User: Here is the target, ribosomal protein bS18-alanine N-acetyltransferase from Eubacterium: MENRDVEAVHQIEKECFALPWSKQSLSKEVDNPQSLFYIYEENKKILAYMGMYCIGYEGDITNVAVTAYERHKGIGRELLSKVLEEAETKGLTEFTLEVRESNKAAISLYESLGFKTEGVRKNFYDNPKENGLIMWKR

And the starting design, a 64-residue minibinder: RRRVFFVTLEEFPELIKKEFPELVEEDPEKVKKLKEEAEKNGQVLFEVKGEPILIKLKGFDHQP

Predicted complex (target, then binder):
Amino acid sequence: MENRDVEAVHQIEKECFALPWSKQSLSKEVDNPQSLFYIYEENKKILAYMGMYCIGYEGDITNVAVTAYERHKGIGRELLSKVLEEAETKGLTEFTLEVRESNKAAISLYESLGFKTEGVRKNFYDNPKENGLIMWKR
Amino acid sequence: RRRVFFVTLEEFPELIKKEFPELVEEDPEKVKKLKEEAEKNGQVLFEVKGEPILIKLKGFDHQP
Repeated sequence: MENRDVEAVHQIEKECFALPWSKQSLSKEVDNPQSLFYIYEENKKILAYMGMYCIGYEGDITNVAVTAYERHKGIGRELLSKVLEEAETKGLTEFTLEVRESNKAAISLYESLGFKTEGVRKNFYDNPKENGLIMWKR
Repeated sequence: RRRVFFVTLEEFPELIKKEFPELVEEDPEKVKKLKEEAEKNGQVLFEVKGEPILIKLKGFDHQP
């Protein structure tokens, strides 16, 4: 992700989330050496992005968003697979994330990439209240 | 030893006092700014003595 991408990524944020990150928050991650933020671009349009933090040898996946019209077309899986490959070349050896227990599509995607559920946090999410799964790729 | 924490926004100040009391004593305005960032973004990444610390808010959903 480059500074020139921040406006488009911010639009994806506003489409996908009730509490979108600001352009300033996204811009902060462009030059952060502990951040791995990548975009998926097709025909000069940014269709998805994701963000991860490097905590020791672990990657903590924090942000994943795909535009509504492009969901379920494999874009999220392709982007995540390439970001994990890149993170491994940088020395990260394990990856973790949280996901709503009801989000069967995302859970299935993560499982296909080698993530496994290792914990459940009761009532972790709001609107609606729902358990969160803690998933790891080890 | 722990580097990643999961708290509510209300629990955030108590976590900082418990795990990182030096921040409260040395730079209380930074603690306030970290809490504000966590509230806006659902998480905040910062360093303590060169080590990265990630605090994630419960309830914040950033995966479609």

How does it sit?

Expert: The binder's strands lie against target Tyr53, Ile55 and Phe124, with its Lys56 pairing with target Asp60 and Glu98. Its third helix meets target Trp21, Ser25 and Lys28, and its tail, residues 58 to 64, reaches among target Phe17, Arg100 and Tyr125. The structures are models, and every effect on binding is predicted from them rather than measured.

User: Taking this design as the template, what does p.Asn41His + p.Leu45Val + p.Asp61Phe do? Binder Asn41 touches target Trp21 and Ser25, Leu45 rests on target Tyr53, and Asp61 forms a salt bridge with target Arg100.

Expert: The mutant underperforms in silico and has no reliable pose. Losing the salt bridge or shortening the leucine could matter, but the changes cannot be separated.

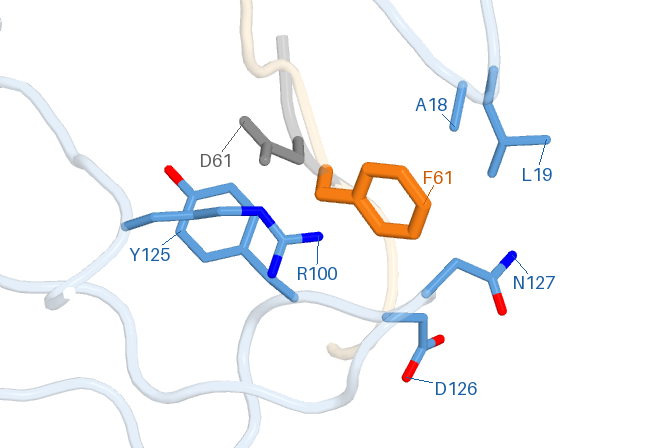
The p.Asp61Phe site near target Arg100 and Tyr125, with the old side chain gray, the new one orange and target residues blue. These views use one predicted model apiece and draw its polar contacts as dashes; a bond that most other predictions lack is treated as absent in the text.

User: What about p.Arg3Trp + p.Glu47Gln + p.Lys56Arg? Binder Arg3 lies against target Ile55, Glu47 hydrogen-bonds to target Gln34, and Lys56 bridges the target's two acids.

Expert: The predicted effect is negative, again with an uncertain placement. Arginine preserves the charge at 56 but alters its shape; whether that is responsible is unclear.

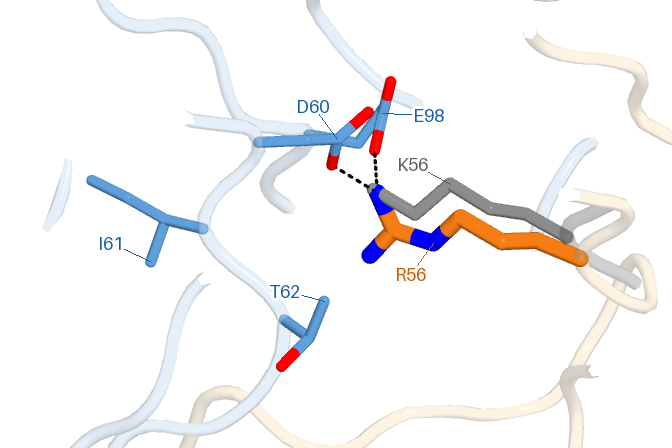
The p.Lys56Arg change beside target Asp60 and Glu98.

User: And p.Lys58Ile + p.Gln63His? Binder Lys58 leans on target Phe124, while Gln63 contacts target Val64, Glu98 and Tyr110.

Expert: This mutant is expected to be a stronger binder and becomes the template. The pose shifts: binder His63 hydrogen-bonds to target Glu13 and the Leu19 backbone, and nestles against target Phe17, Pro20 and Asn63. Binder Ile58 stays on target Phe124, and Phe60 gains backbone bonds to target Phe124 and Asp126. Histidine plausibly suits a site offering both rings and polar partners, though the changes share the credit.

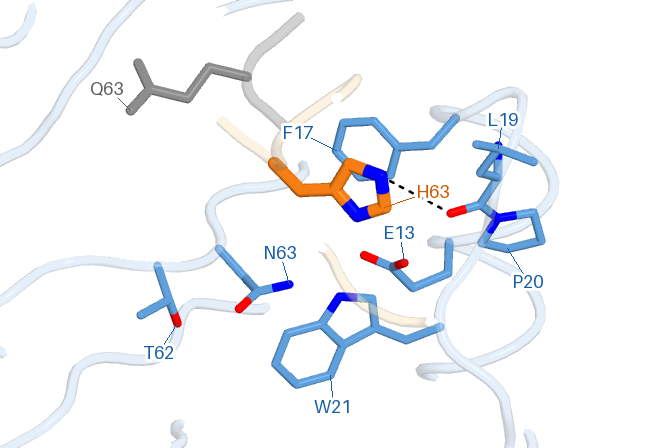
The p.Gln63His change among target Glu13, Phe17 and Pro20, with the old binder laid onto the new pose.

User: Next is p.Arg3Asn + p.Ile58Lys + p.Phe60Gly. Binder Arg3 touches target Ile55, Ile58 touches target Phe124, and Phe60 covers target Leu19 alongside its backbone bonds.

Expert: Together they are expected to hurt. Binder Asn3 still reaches target Ile55, but Lys58 finds no lasting partner, and Gly60 retains only the bond to target Asp126. A looser grip around target Phe124 may explain it.

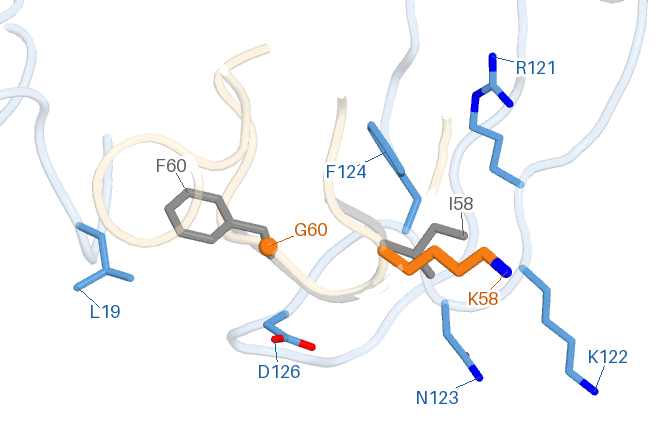
The p.Phe60Gly and p.Ile58Lys changes near target Leu19, Phe124 and Asp126.

User: How about p.Phe6Tyr? Binder Phe6 sits against target Glu98, Arg121 and Phe124.

Expert: Predicted binding is essentially unchanged, so the template stays. The tyrosine keeps those contacts and adds a hydrogen bond to target Glu98, without evident benefit here.

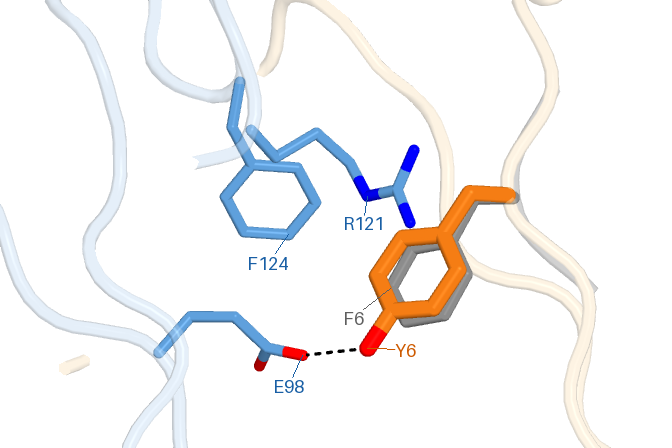
The p.Phe6Tyr change beside target Glu98, Arg121 and Phe124.

User: What of p.Arg3Val + p.Asn41Tyr + p.Asp61Leu? The old residues meet target Ile55, Trp21 and Ser25, and Arg100, respectively.

Expert: The mutant badly underperforms in silico, with no dependable pose. Like the first mutant, it puts a ring at binder position 41 and a hydrophobic group at 61, suggesting that at least one site prefers a small polar residue.

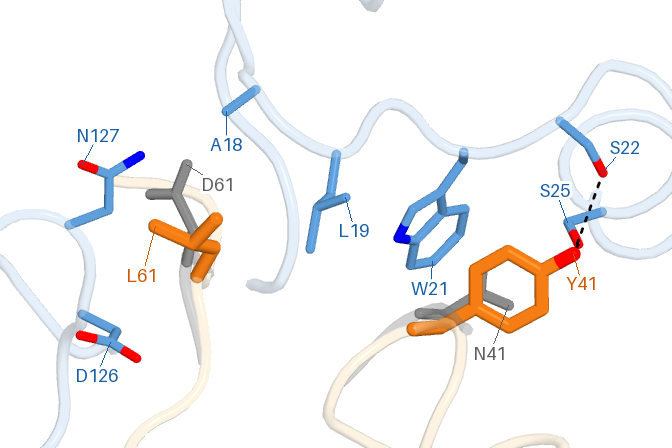
The p.Asp61Leu and p.Asn41Tyr sites, with target Trp21, Ser25 and Asp126.

User: And p.Gly59Asn + p.His63Lys? Binder Gly59 makes backbone bonds with target Asn123 and Phe124; His63 contacts target Glu13, Phe17, Leu19, Pro20 and Asn63.

Expert: The pair is predicted to diminish binding. Binder Asn59 preserves the backbone bonds. Lys63 forms a salt bridge with target Glu13 and still touches Phe17, but loses the other partners. A charge pair may not replace the ring's fit, although Asn59 could also carry a cost.

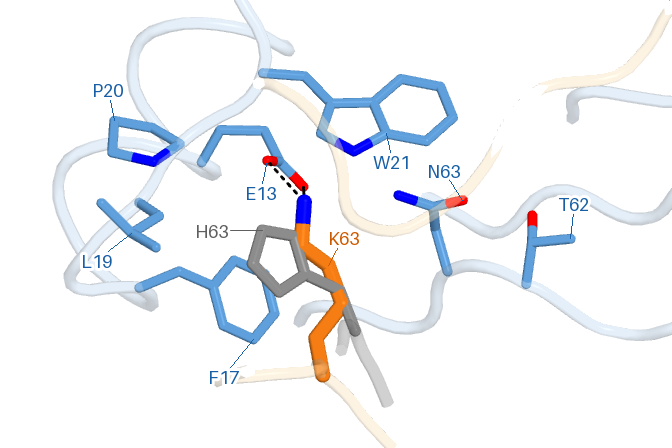
The p.His63Lys change near target Glu13, Phe17 and Pro20.

User: What happens with p.Asn41Asp + p.Pro64Val? Binder Asn41 contacts target Trp21 and Ser25. Pro64 rests on target Thr62 and bonds through its backbone to target Tyr125.

Expert: The predicted effect is positive, and this becomes the template. Binder Asp41 holds both partners and adds a backbone bond to target Trp21. Binder Val64 keeps the Tyr125 bond while fitting against target Ile61, Thr62, Asn63 and Leu97. The branched side chain probably fills this space better, though neither change is tested alone.

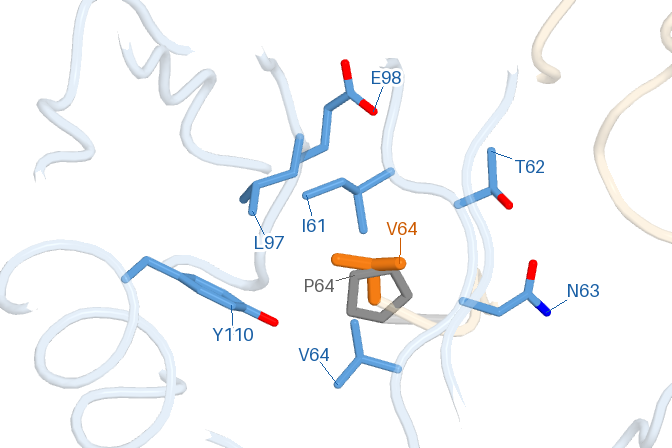
The p.Pro64Val change among target Ile61, Thr62, Asn63 and Leu97.

User: What does p.Phe6Tyr do on this template? Binder Phe6 still touches target Glu98, Arg121 and Phe124.

Expert: Here it outperforms the template in silico and is carried forward. The hydroxyl again gives target Glu98 a hydrogen-bond partner, a plausible benefit, but the contacts do not explain why it counts only now.

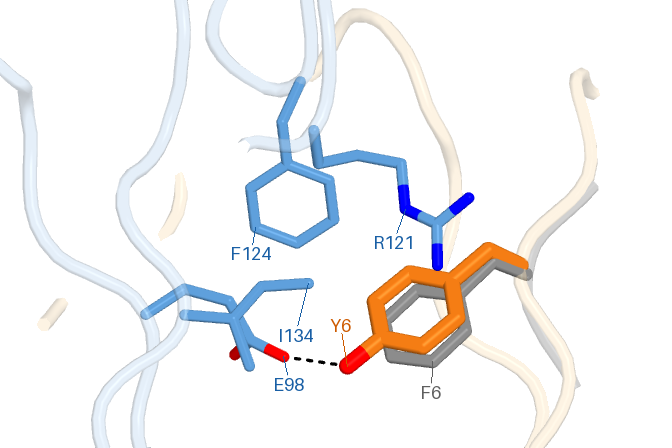
The p.Phe6Tyr change with target Glu98, Arg121, Phe124 and Ile134.

User: Consider p.Asp41Asn + p.Gln43Pro + p.Asp61Asn. Binder Asp41 meets target Trp21 and Ser25, Gln43 lies on target Trp21 and Thr62, and Asp61 pairs with target Arg100.

Expert: These are predicted to boost binding, giving a new template. The restored binder Asn41 keeps the same contacts. Pro43 adds target Tyr53 to its partners, and its compact nonpolar ring may suit that aromatic patch. Asn61 trades the salt bridge for a hydrogen bond to target Arg100 and gains a backbone bond to target Asp126, so a charge at 61 seems dispensable.

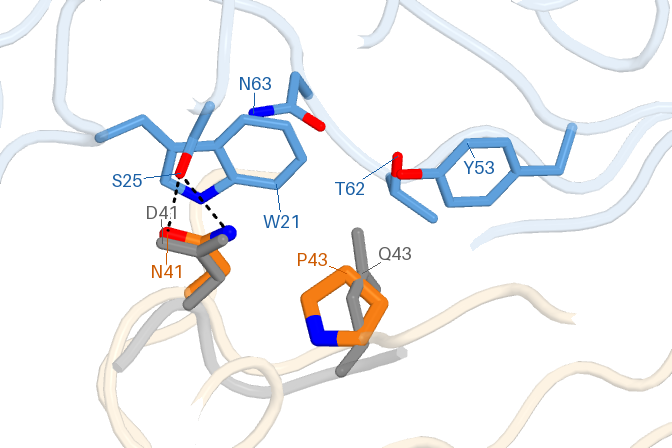
The p.Gln43Pro and p.Asp41Asn changes near target Trp21, Ser25, Tyr53 and Thr62.

User: And p.Phe60Ile + p.Val64Thr? Binder Phe60 contacts target Leu19, Phe124 and Asp126; binder Val64 sits against target residues 61 to 64 and bonds to Tyr125.

Expert: This mutant is expected to be a weaker binder. Its Ile60 only grazes target Phe124 and Asp126. Its Thr64 hydrogen-bonds to target Tyr125 and the Glu98 backbone but leaves target Val64. The added polarity apparently fails to offset the lost contacts.

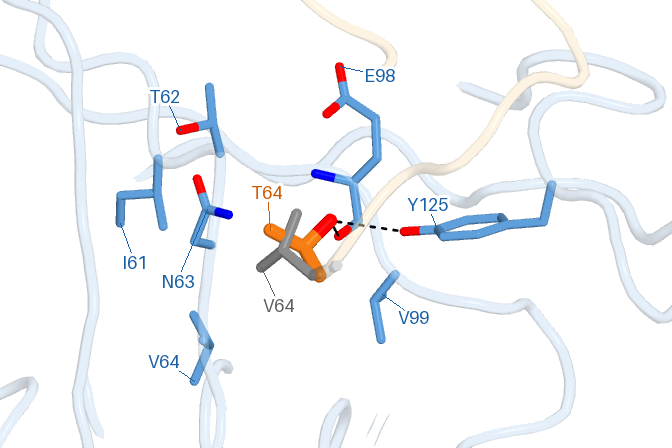
The p.Val64Thr change near target Thr62, Val64, Glu98 and Tyr125.

User: What about p.Gly59Glu alone? Binder Gly59 pairs its backbone with target Asn123 and Phe124.

Expert: It is expected to hurt severely, and no convincing pose emerges. The loop may need glycine's small size or backbone freedom, though asparagine did preserve those bonds earlier.

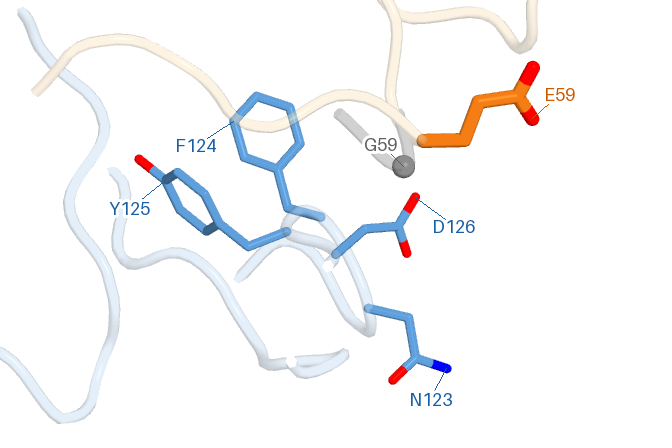
The p.Gly59Glu site beside target Asn123 and Phe124.

User: And p.Glu37Phe? Binder Glu37 forms a salt bridge with target Lys28, while lying near the like-charged target Glu29.

Expert: The predicted effect is strongly negative. The phenylalanine settles against target Ser25, the salt bridge disappears, and binder Asn61 loses its bond to target Asp126. Pairing with the lysine seems to outweigh any repulsion from the glutamate.

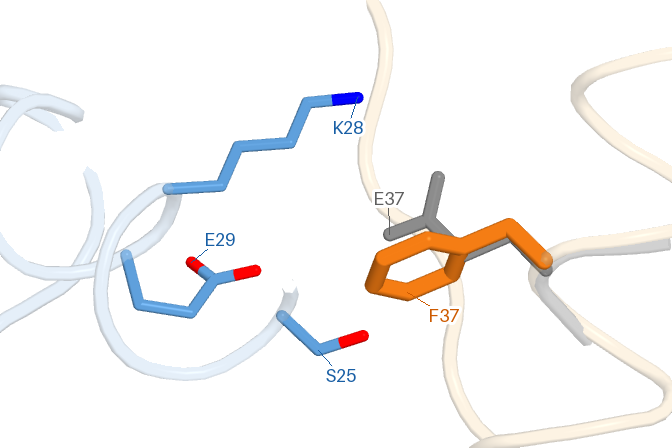
The p.Glu37Phe change near target Ser25, Lys28 and Glu29.

User: How does p.Pro52Val + p.Asn61Glu fare? Binder Pro52 rests on target Ile55, and Asn61 bonds to target Arg100 and Asp126.

Expert: It underperforms by a wide margin in silico. Binder Val52 touches target Gln34 instead. Glu61 forms a salt bridge with target Arg100 and lies against Tyr125, but drops the Asp126 bond. Binder His63 and Val64 also lose contact with target Trp21 and Val64, respectively, so the longer side chain may displace the tail. The lost proline could contribute too.

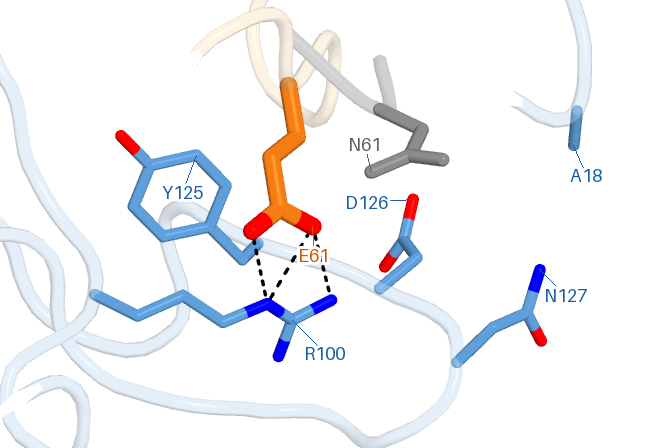
The p.Asn61Glu change among target Arg100, Tyr125 and Asp126.

User: What of p.Glu47Asn + p.Lys56Ser + p.Val64Ile? Binder Glu47 bonds to target Gln34, Lys56 bridges target Asp60 and Glu98, and Val64 lies against target residues 61 to 64.

Expert: A much weaker binder is expected, with no trustworthy pose. Serine cannot replace the lysine's salt bridges, making it a likely suspect, but the other changes may share the blame.

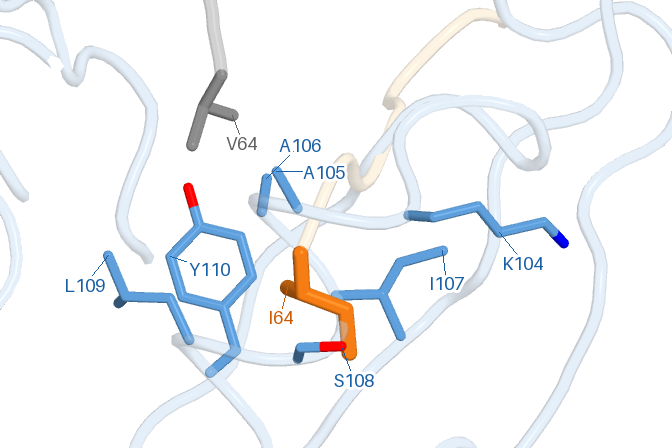
The p.Val64Ile change with target residues Lys104 to Tyr110, the mutant laid onto the template's pose.

User: And p.Glu37Ile + p.Glu39Asn? Binder Glu37 pairs with target Lys28, while Glu39 just brushes target Leu19.

Expert: They are predicted to diminish binding sharply, leaving the placement uncertain. As with phenylalanine at 37, removing the partner of target Lys28 is a plausible cause.

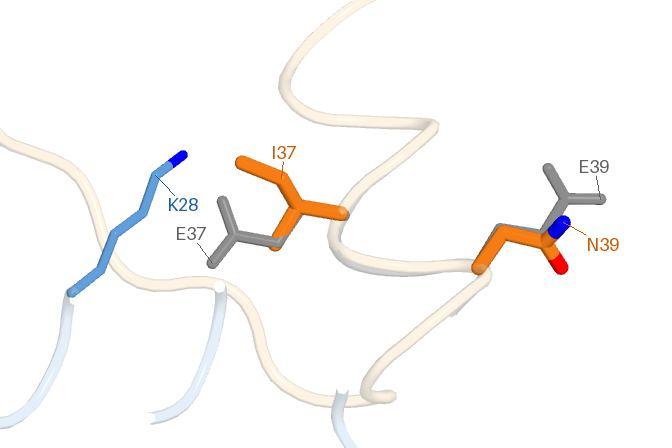
The p.Glu37Ile and p.Glu39Asn sites, with target Lys28.

User: What does p.Phe60Gly do by itself? Binder Phe60 covers target Leu19 and makes backbone bonds with target Phe124 and Asp126.

Expert: The predicted effect is about neutral, and the template stays. Binder Gly60 keeps the Phe124 bond, Asn61 leaves target Arg100 and Asp126 for Leu19, and Ile58 moves from target Phe124 to Arg121. The loop appears to compensate. The earlier setback involving Gly60 may therefore reflect its companion changes or its different template.

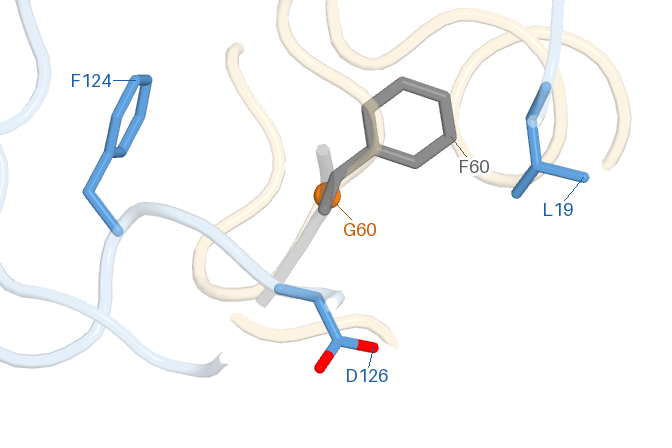
The p.Phe60Gly change near target Leu19, Phe124 and Asp126.

User: And p.Gly59Lys, at the binder glycine bonded to target Asn123 and Phe124?

Expert: It is expected to hurt greatly, and the model finds no credible pose. Since both charges fare poorly here, size or backbone geometry is a likelier cause than the sign of the charge.

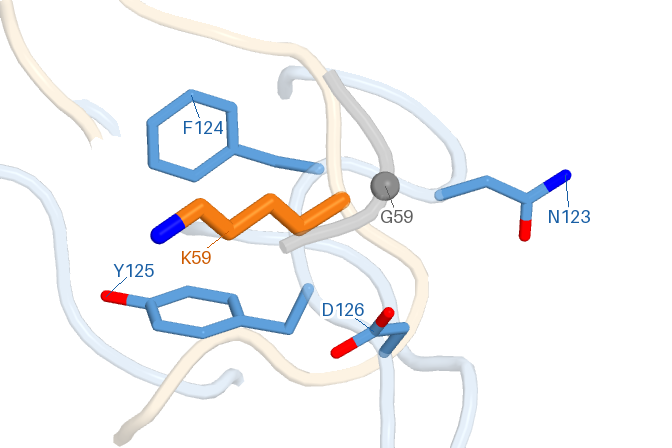
The p.Gly59Lys site near target Asn123 and Phe124, with the mutant laid onto the template's pose.

User: Which design comes out best?

Expert: The current template, carrying p.Phe6Tyr + p.Gln43Pro + p.Lys58Ile + p.Asp61Asn + p.Gln63His + p.Pro64Val. It far outperforms the start in silico, and its interface is modelled with confidence.

Its sequence is: RRRVFYVTLEEFPELIKKEFPELVEEDPEKVKKLKEEAEKNGPVLFEVKGEPILIKLIGFNHHV

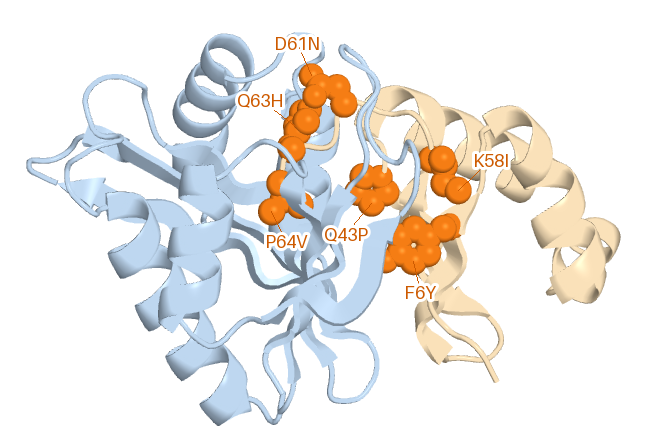
The whole final complex, with the target pale blue, the binder pale orange and side chains differing from the start as orange spheres.

User: What does this target want from a binder?

Expert: The predictions most clearly favor binder Glu37 opposite target Lys28, and Gly59 for backbone pairing with target Asn123 and Phe124. Tyr6 offers target Glu98 a hydroxyl, with a benefit that depends on the template.

From combined changes, they also favor binder Lys56 between target Asp60 and Glu98, His63 by target Glu13 and Phe17, and small polar residues at 41 and 61, facing target Ser25 and Arg100. Nonpolar side chains suit the remaining patches: binder Pro43 on target Trp21 and Tyr53, Ile58 on target Phe124, and Val64 by target Ile61 and Thr62.

Binder position 60 can do without its ring. The predictions argue against long charged residues at 59, hydrophobic ones at 37 and, less certainly, bulk at 41 or 61. A new salt bridge or hydrogen bond is no assurance of better predicted binding when surrounding contacts are lost.